A tryptophan sits on a loop of a rhodanese from Nonlabens, offering a broad aromatic ring amid lysines, aspartates and a patch of aliphatic side chains. That surface is our target site, and the binder is a nanobody.

Target sequence: MKKLILFISFLSISASIQAQEINELLHQYNRMSVPYITVQTLKMEYDQYIILDTRKKPEYEVSHLPGAIWVGEDFDAKKLNTLRHVIGDNPIVVYCSVGIRSEDYGEKALQAGFKNIFNLYGSIFSWKDAGYSLVDSNDMATERVHVFSKEWEKYLKTGEKVY

Starting nanobody: QVQLQESGGGLVQPGGSLRLSCAASGFTMSKNTVYWVRQAPEKGLEWVSTINKGGGEPYYKESVKGRFTVSRDNAKNTLYLQMNSLKPEDAAQYYCATVTVDSDELDEAYRGQGTQVTVSS

Modelled complex:
Amino acid sequence: MKKLILFISFLSISASIQAQEINELLHQYNRMSVPYITVQTLKMEYDQYIILDTRKKPEYEVSHLPGAIWVGEDFDAKKLNTLRHVIGDNPIVVYCSVGIRSEDYGEKALQAGFKNIFNLYGSIFSWKDAGYSLVDSNDMATERVHVFSKEWEKYLKTGEKVY
Amino acid sequence: QVQLQESGGGLVQPGGSLRLSCAASGFTMSKNTVYWVRQAPEKGLEWVSTINKGGGEPYYKESVKGRFTVSRDNAKNTLYLQMNSLKPEDAAQYYCATVTVDSDELDEAYRGQGTQVTVSS
């Protein structure tokens, strides 16, 4: 009883600290120019969204959200317009590791006239730490997450961290 | 040249089944991500399913999950969509499409002419 209560309290405190760190990071670096969507909302409404991975290709190949389309860091309006003609005009969620690179991508997409673009708050790190599924380049379930760099790995608390 | 050609559409009653084919030429189907998409009259293009390169499980729109099955015949360079328990809301022009060809970069999109699926009410 006392050990279980202490364990539950410790986990709750750790989760709050993680959420605060990502929240502070995004407020420091982001302009809030792209509307956010939470990982919980995306999980509940998953099949309504076109999911774009804005990371570098090696990061995508380690793991990505199921069904995510790799588009890379560099926004190209011609390529996104082409993508719209293939996969339709459902709302788009962009993501990266924590939500910084994906804001730049989403901002450029909005400026180019694309609509219904949302940034995944905390991106793949928050998705994994919420306990949601990831797949590798073979569409097989995986616990691995590319953490971008040594400096950024602290923002991911679960999973197998990969470089 | 990269080409995709859909076939196998037709008229069915609600609850019926159809099997669509997507034949590819000019690229290797199994080395590229391929999509099934559909468009009903006066509606936007709607994603239906994805089969990723590398041969993992296909991903489906929730409303077709359990009723539609994607499969691939690598020897024929052909993708199939088995559609069971068809509903009036499934009536549409169906297309297969790809957005990268033998590349990791998003350069071009290819889509066939489509094949019509009609479900009588």
């Amino acid at each position: 009883m006392k050990k279980l209560i202490l364990f539950i309290s410790f986990l709750s405190i750790s989760a709050s600290i993680q959420a605060q760190e990502i929240n502070e990071l995004l407020h420091q670096y982001n302009r809030m120019s792209v509307p956010y969507i939470t990982v919980q909302t995306l999980k509940m409404e998953y099949d309504q969204y076109i999911i774009l991975d804005t990371r570098k290709k090696p990061e995508y190949e380690v793991s990505h959200l199921p069904g995510a389309i790799w588009v890379g860091e560099d926004f190209d309006a011609k390529k996104l317009n082409t993508l719209r003609h293939v996969i339709g005009d459902n709302p788009i969620v962009v993501y990266c590791s924590v939500g910084i690179r994906s804001e730049d991508y989403g901002e450029k997409a909005l400026q180019a006239g694309f609509k219904n673009i949302f940034n995944l708050y905390g991106s793949i790190f928050s998705w994994k730490d919420a306990g949601y599924s990831l797949v590798d380049s073979n569409d097989m379930a995986t616990e691995r997450v590319h953490v971008f760099s040594k400096e950024w790995e602290k923002y991911l608390k679960t999973g197998e961290k990969v470089y | 040249q990269v080409q995709l050609q859909e076939s196998g559409g037709g008229l069915v009653q609600p609850g019926g089944s159809l099997r669509l084919s997507c034949a590819a030429s000019g690229f290797t189907m199994s080395k590229n991500t391929v999509y099934w998409v559909r468009q009903a009259p006066e509606k936007g293009l709607e994603w239906v399913s994805t089969i990723n390169k590398g041969g993992g499980e296909p991903y489906y729109k929730e409303s077709v999950k359990g009723r539609f099955t994607v499969s691939r015949d690598n020897a024929k360079n052909t993708l199939y969509l088995q559609m069971n328990s068809l509903k009036p809301e499934d009536a549409a022009q169906y297309y297969c499409a790809t957005v990268t060809v033998d590349s990791d970069e998003l350069d071009e999109a290819y889509r066939g002419q489509g094949t019509q699926v009609t479900v009588s009410s």

All structures and binding outcomes here are computed, not measured. Numbering runs sequentially along each chain, with no antibody scheme. Each round edits the reference, meaning the best nanobody so far, often in its binding loops, CDR1 to CDR3.

Q: Gly54 grazes target Asn138, while in CDR3, Val99 rests on target Leu83 and Val86, Asp104 on target Lys57, and Ala109 on target Thr82 and Val86. What do Gly54→Thr, Val99→Tyr, Asp104→Tyr and Ala109→His do together?

A: Predicted binding is much weaker, and no reliable pose emerges. The new rings may crowd the interface, though no single edit can be blamed.

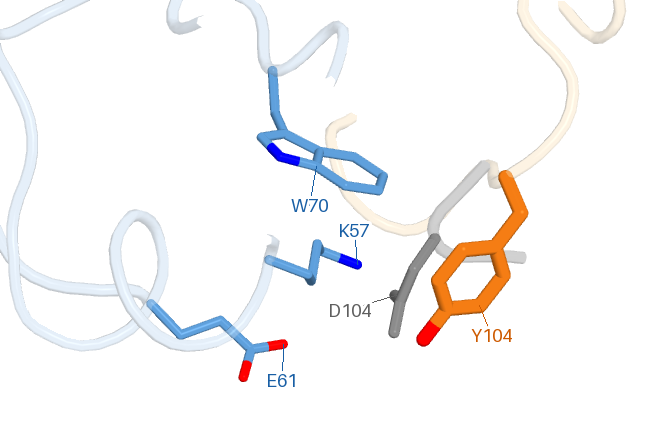
Asp104→Tyr, old side chain gray and new orange, with target Lys57, Glu61 and Trp70 in blue. Only one of the repeated predictions is pictured each time, with dashes for its possible hydrogen bonds; the text follows the consensus of the predictions, so the two can differ.

Q: Lys53 brushes target Ser137. How does Lys53→Pro fare with Ala109→Ser, beside target Thr82 and Val86?

A: The pair gives much weaker predicted binding and an uncertain placement. Proline may distort CDR2, or serine's hydroxyl may lack a partner here.

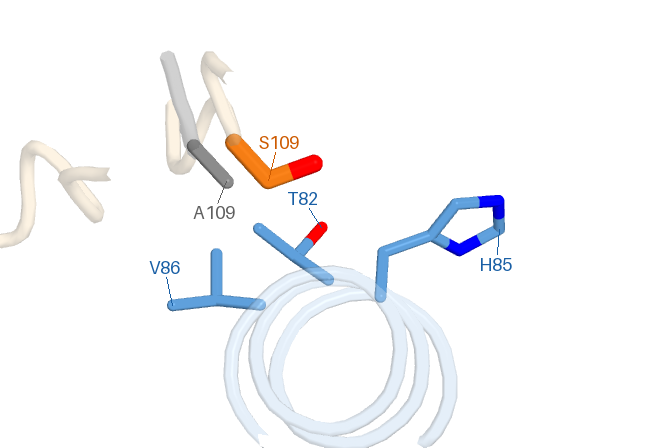
Ala109→Ser with target Thr82, His85 and Val86.

Q: What if Ala109→Ser comes instead with Thr33→Ile, at a CDR1 position with no lasting target contact?

A: Predicted binding is weaker, again without a trustworthy pose. The shared serine is a suspect, but it has not been tested alone.

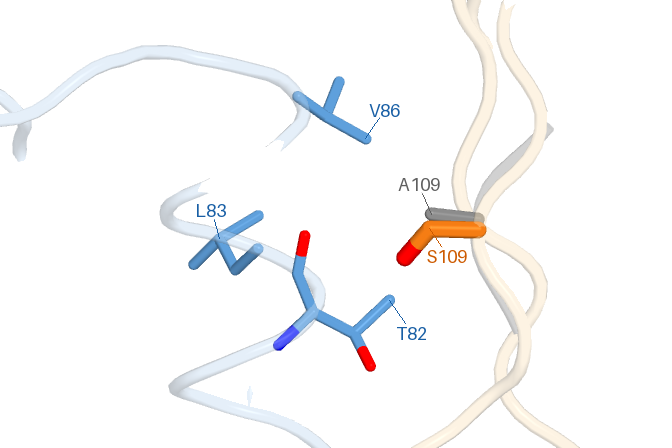
Ala109→Ser with target Thr82, Leu83 and Val86.

Q: Tyr35 in CDR1 leans on target Ile87, and Gly56 in CDR2 skims target Asp139. What follows from Tyr35→Pro and Gly56→Ser?

A: Much weaker predicted binding follows, with no dependable contacts to inspect. Proline removes an aromatic surface and a backbone hydrogen-bond donor, which could disturb both packing and fold.

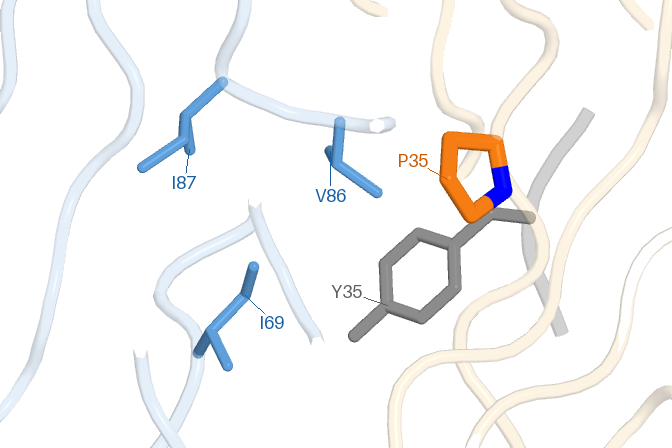
Tyr35→Pro with target Ile69, Val86 and Ile87.

Q: What about Tyr35→Ser, Asn52→Tyr, Ala97→Asp and Asp107→Pro? The first two positions meet target Ile87 and Asp139, respectively, and the others just reach target Val86 and Lys79.

A: Binding is predicted to be far weaker, and the pose is unresolved. Losing a ring and adding a charge beside the target's hydrophobic patch are both plausible costs.

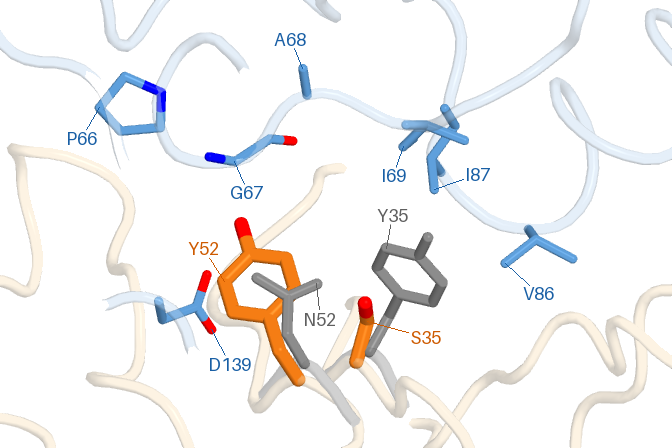
Asn52→Tyr and Tyr35→Ser with target residues including Ile69, Val86, Ile87 and Asp139.

Q: Binder positions 52 to 54 lie along target Ser137 to Asp139. Leu106 contacts target Lys79 and Leu83, and its backbone hydrogen-bonds to that lysine. How do Asn52→Leu, Lys53→Phe, Gly54→Leu and Leu106→His fare?

A: They leave predicted binding much weaker, with no convincing pose. Greasy CDR2 side chains probably suit that polar target loop poorly, although His106 could also contribute.

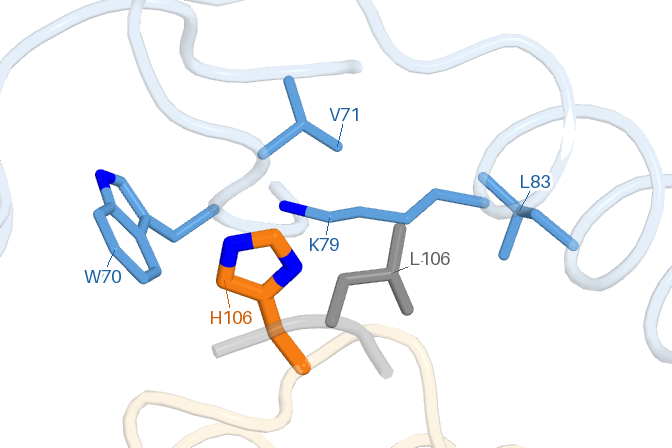
Leu106→His with target Trp70, Val71, Lys79 and Leu83.

Q: Suppose that same leucine changes by Leu106→Tyr, alongside Glu57→Thr, Thr100→Arg and Val101→Leu. Glu57 grazes target Asp139, while Thr100 and Val101 have no regular partners. What happens?

A: Predicted binding is about the same, so the starting design remains the reference. The pose shifts and Tyr106 disengages, but Leu101 and Asp107 settle against target Lys79, perhaps compensating.

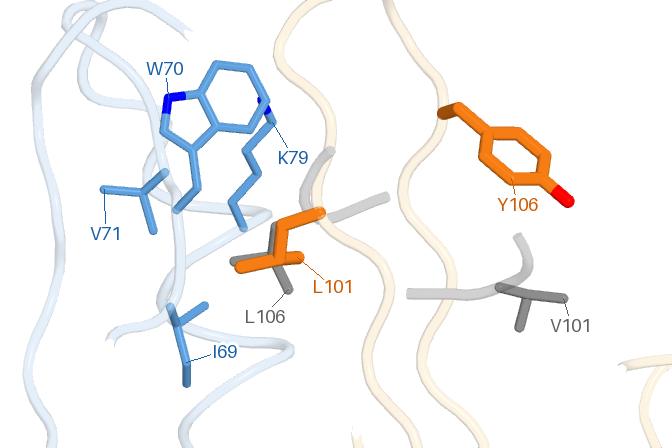
Leu106→Tyr and Val101→Leu with target Ile69, Trp70, Val71 and Lys79.

Q: In CDR2, Gly56 skims target Asp139 and Tyr59 rests on target Pro66. What do Gly56→Thr and Tyr59→Ser bring?

A: They bring stronger predicted binding, and both enter the reference. Ser59 sits against target Asp47, Thr56 has no lasting contact, and Val99 gains target Ile87. The smaller residue at 59 may let the nanobody seat more comfortably.

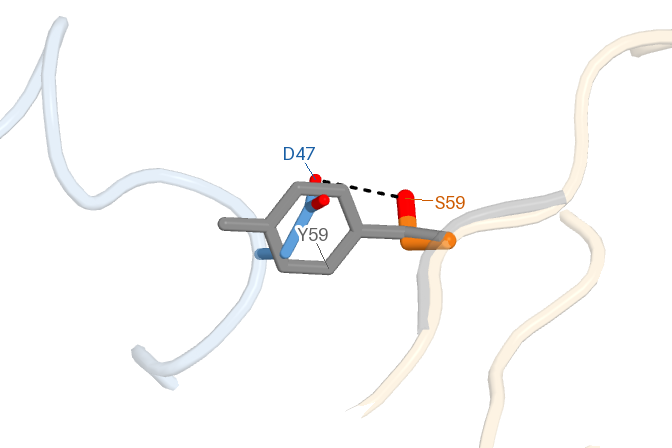
Tyr59→Ser with target Asp47.

Q: Asn52 now brushes target Gly67, and Ala109 lies against target Val86. How does this reference take Asn52→His and Ala109→Ser?

A: Predicted binding becomes much weaker. With no reliable pose, contacts cannot tell us whether the bulkier histidine or the more polar serine is responsible.

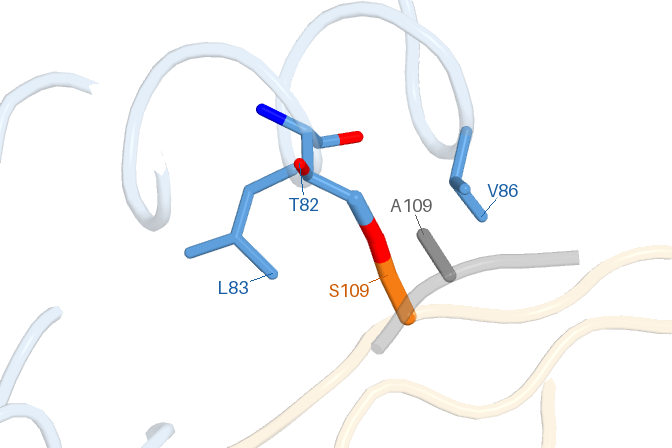
Ala109→Ser with target Thr82, Leu83 and Val86.

Q: Asp104 meets target Tyr60 and pairs backbones with target Trp70, which Glu105 also touches. Leu106 spans target Val71, Lys79 and Leu83, and Asp107 grazes that lysine. What comes of Asp104→Met, Glu105→Val, Leu106→Gln and Asp107→Glu?

A: The result is weaker predicted binding. Met104 and Val105 hold no steady contacts, Gln106 and Glu107 meet only target Lys79, and Val99 loses target Ile87. Letting go of the tryptophan region is a likely cost.

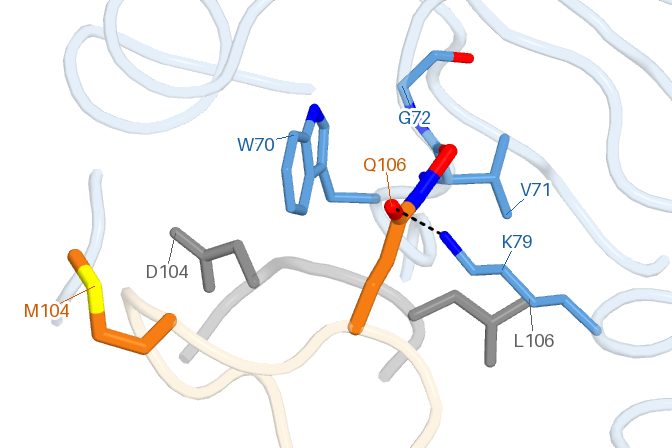
Leu106→Gln and Asp104→Met with target Trp70, Val71, Gly72 and Lys79.

Q: Ser59 contacts target Asp47, and Asp107 just reaches target Lys79. What happens with Ser59→Tyr and Asp107→Ser?

A: Binding is predicted to be weaker. Tyr59 returns to target Pro66, and Ser107 finds no stable partner. Target Trp70 trades Glu105 for Leu106, which leaves target Leu83. This fits a preference for serine at 59, without isolating it.

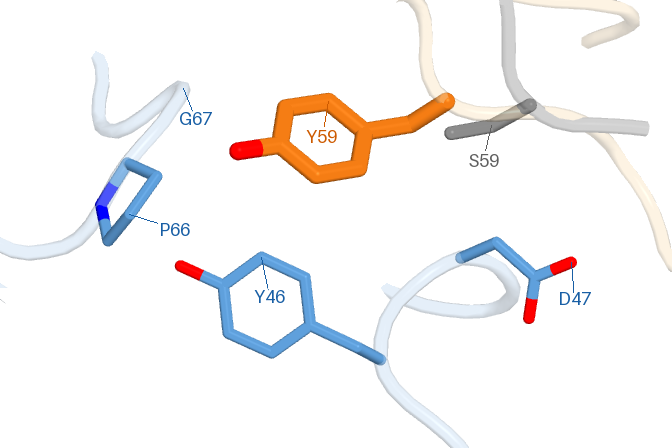
Ser59→Tyr with target Tyr46, Asp47, Pro66 and Gly67.

Q: Leu106 spans target Val71, Lys79 and Leu83, Asp107 skims the lysine, Glu108 has no regular partner, and Ala109 meets target Val86. What do Leu106→Phe, Asp107→Ser, Glu108→Val and Ala109→Ser do?

A: Predicted binding is much stronger, and all four edits join the reference. In a shifted pose, Phe106 lies on target Lys79 and Val108 on target Thr82. Ser107 hydrogen-bonds to the backbone of target Trp70 and, through its own backbone, to target Thr82. Ser109 pairs backbones with that threonine, bonds its hydroxyl to the backbones of target Thr82 and His85, and nestles against target Leu83 and Val86.

Elsewhere, Lys53 gains hydrogen bonds to target Ser137 and Asp139, and Tyr35 moves from target Ile87 to Val86. Serine is small enough to approach exposed backbone closely, yet both serine edits also appear in losing rounds. Their value probably depends on these neighbours and this pose.

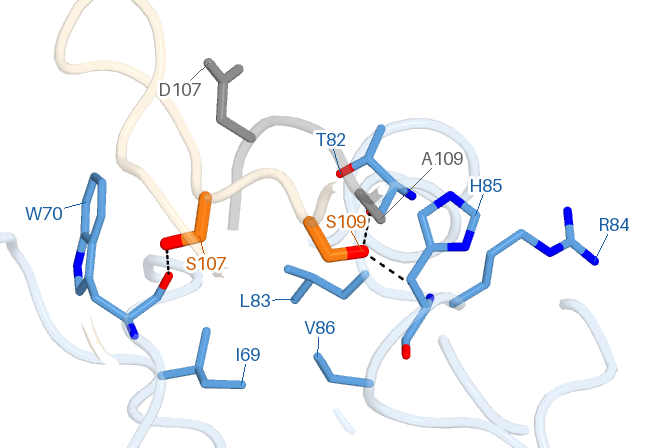
Ala109→Ser and Asp107→Ser with target residues including Trp70, Thr82, His85 and Val86.

Q: Glu105 now only brushes target Trp70, as Tyr110 does target His85. How do Glu105→Lys and Tyr110→Glu fare?

A: They make predicted binding weaker. Those light contacts persist, and Arg111 even gains a hydrogen bond to target His85, so contacts do not explain the loss. Repulsion between Lys105 and target Lys57 is one possibility.

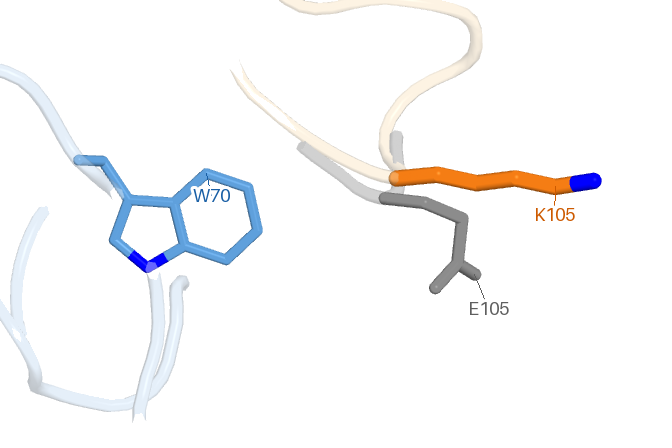
Glu105→Lys with target Trp70.

Q: What about Glu105→Asp, shortening the acid that grazes target Trp70, together with Val34→Met at a CDR1 position without steady target contact?

A: This round yields much stronger predicted binding, and the reference takes both edits. Asp105 sits against target Trp70 and takes over from Asp104 in a salt bridge with target Lys57. Framework Glu46 meets target Asp89 despite their like charges, and the backbone of binder Trp47 hydrogen-bonds to that aspartate. The shorter acid seems to place its charge better, though Met34, still without a target partner, could help indirectly.

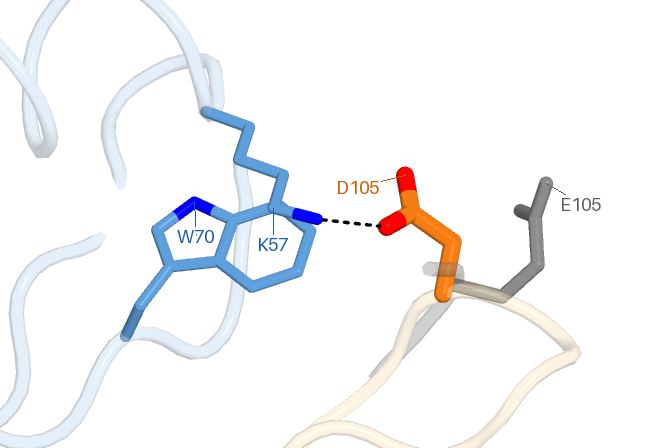
Glu105→Asp with target Lys57 and Trp70.

Q: Asp105 holds target Lys57 and Trp70, while Ser109 bonds to the target backbone at Thr82 and His85. What follows from Asp105→Trp and Ser109→Asp?

A: Predicted binding turns far weaker. Trp105 merely grazes target Lys79, and Asp109 touches target Thr82 and Val86 without serine's hydrogen bonds. The lost polar contacts probably outweigh Lys65's new salt bridge to target Asp47 and Val101's contact with target Trp70.

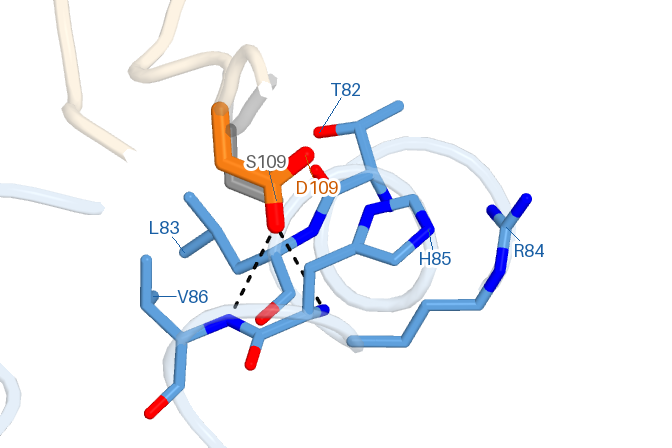
Ser109→Asp with target Thr82, Leu83, Arg84, His85 and Val86.

Q: Ser59 rests against target Asp47 and Phe106 against target Lys79. What do Ser59→Asp and Phe106→Val change?

A: Weaker binding is predicted. Asp59 hardly reaches target Asp47, Val106 keeps the lysine contact, and Glu46 and Trp47 lose target Asp89. Repulsion between acids and valine's smaller surface could each play a part.

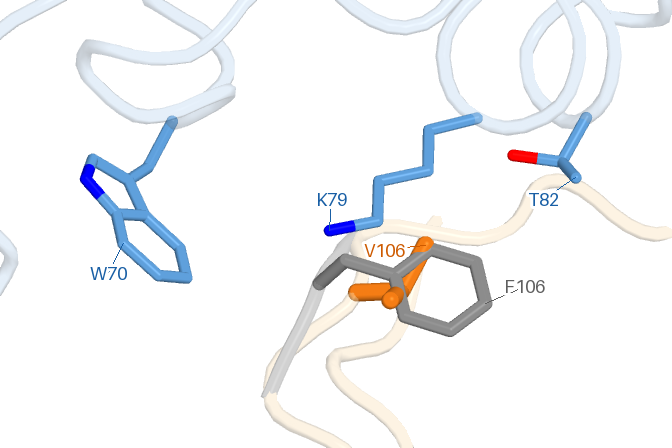
Phe106→Val with target Trp70, Lys79 and Thr82.

Q: Asn52 and Gly54 both skim target Asp139. How do Asn52→Val and Gly54→Ile fare?

A: Predicted binding is much weaker. Val52 presses on target Asp139, Ile54 brushes target Asn138 and Asp139, and Glu46 and Trp47 again lose target Asp89. Neither new side chain can hydrogen-bond to this polar loop, and CDR2 may need glycine's flexibility.

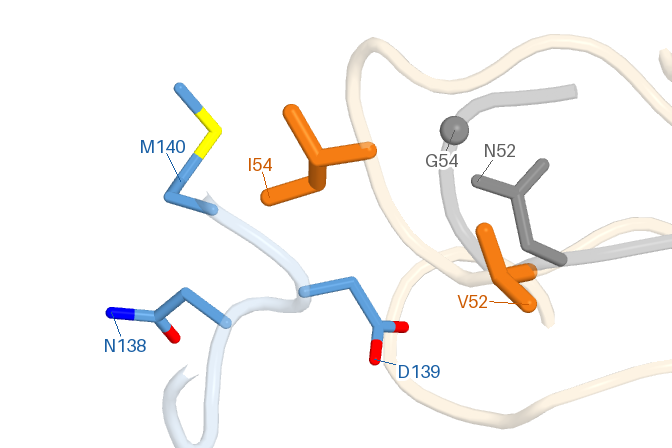
Asn52→Val and Gly54→Ile with target Asn138, Asp139 and Met140.

The best design overall carries Val34→Met, Gly56→Thr, Tyr59→Ser, Glu105→Asp, Leu106→Phe, Asp107→Ser, Glu108→Val and Ala109→Ser. Its predicted binding is much stronger than the starting nanobody's, and its interface is modelled with confidence.

Final sequence: QVQLQESGGGLVQPGGSLRLSCAASGFTMSKNTMYWVRQAPEKGLEWVSTINKGGTEPSYKESVKGRFTVSRDNAKNTLYLQMNSLKPEDAAQYYCATVTVDSDDFSVSYRGQGTQVTVSS

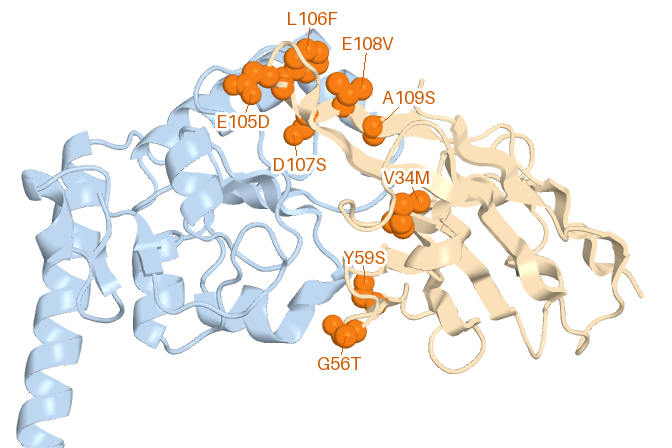
The whole final complex, target pale blue and binder pale orange, with side chains that differ from the start as orange spheres.

For this target, the predictions favor a CDR3 that mixes close polar contacts with hydrophobic packing. That means a short acid at 105 beside target Lys57 and Trp70, and small hydroxyl side chains at 107 and 109 for the target backbone at Trp70, Thr82 and His85. The serines succeed only in the company of Phe106 and Val108, which cover target Lys79 and Thr82, so the four are best treated as a unit.

Around that core, the favored design keeps aromatic Tyr35 and compact Val99 on the hydrophobic patch around target Val86, Lys53 at target Ser137 and Asp139, and small, neutral Ser59 by target Asp47. The framework contributes too, with Lys61 forming a salt bridge to target Asp89.

The predictions disfavor larger or greasier residues at binder positions 52 and 54, losing the ring at 35, removing the acid at 105, and adding one at 59 or 109, though each of these warnings rests on edits made in combination.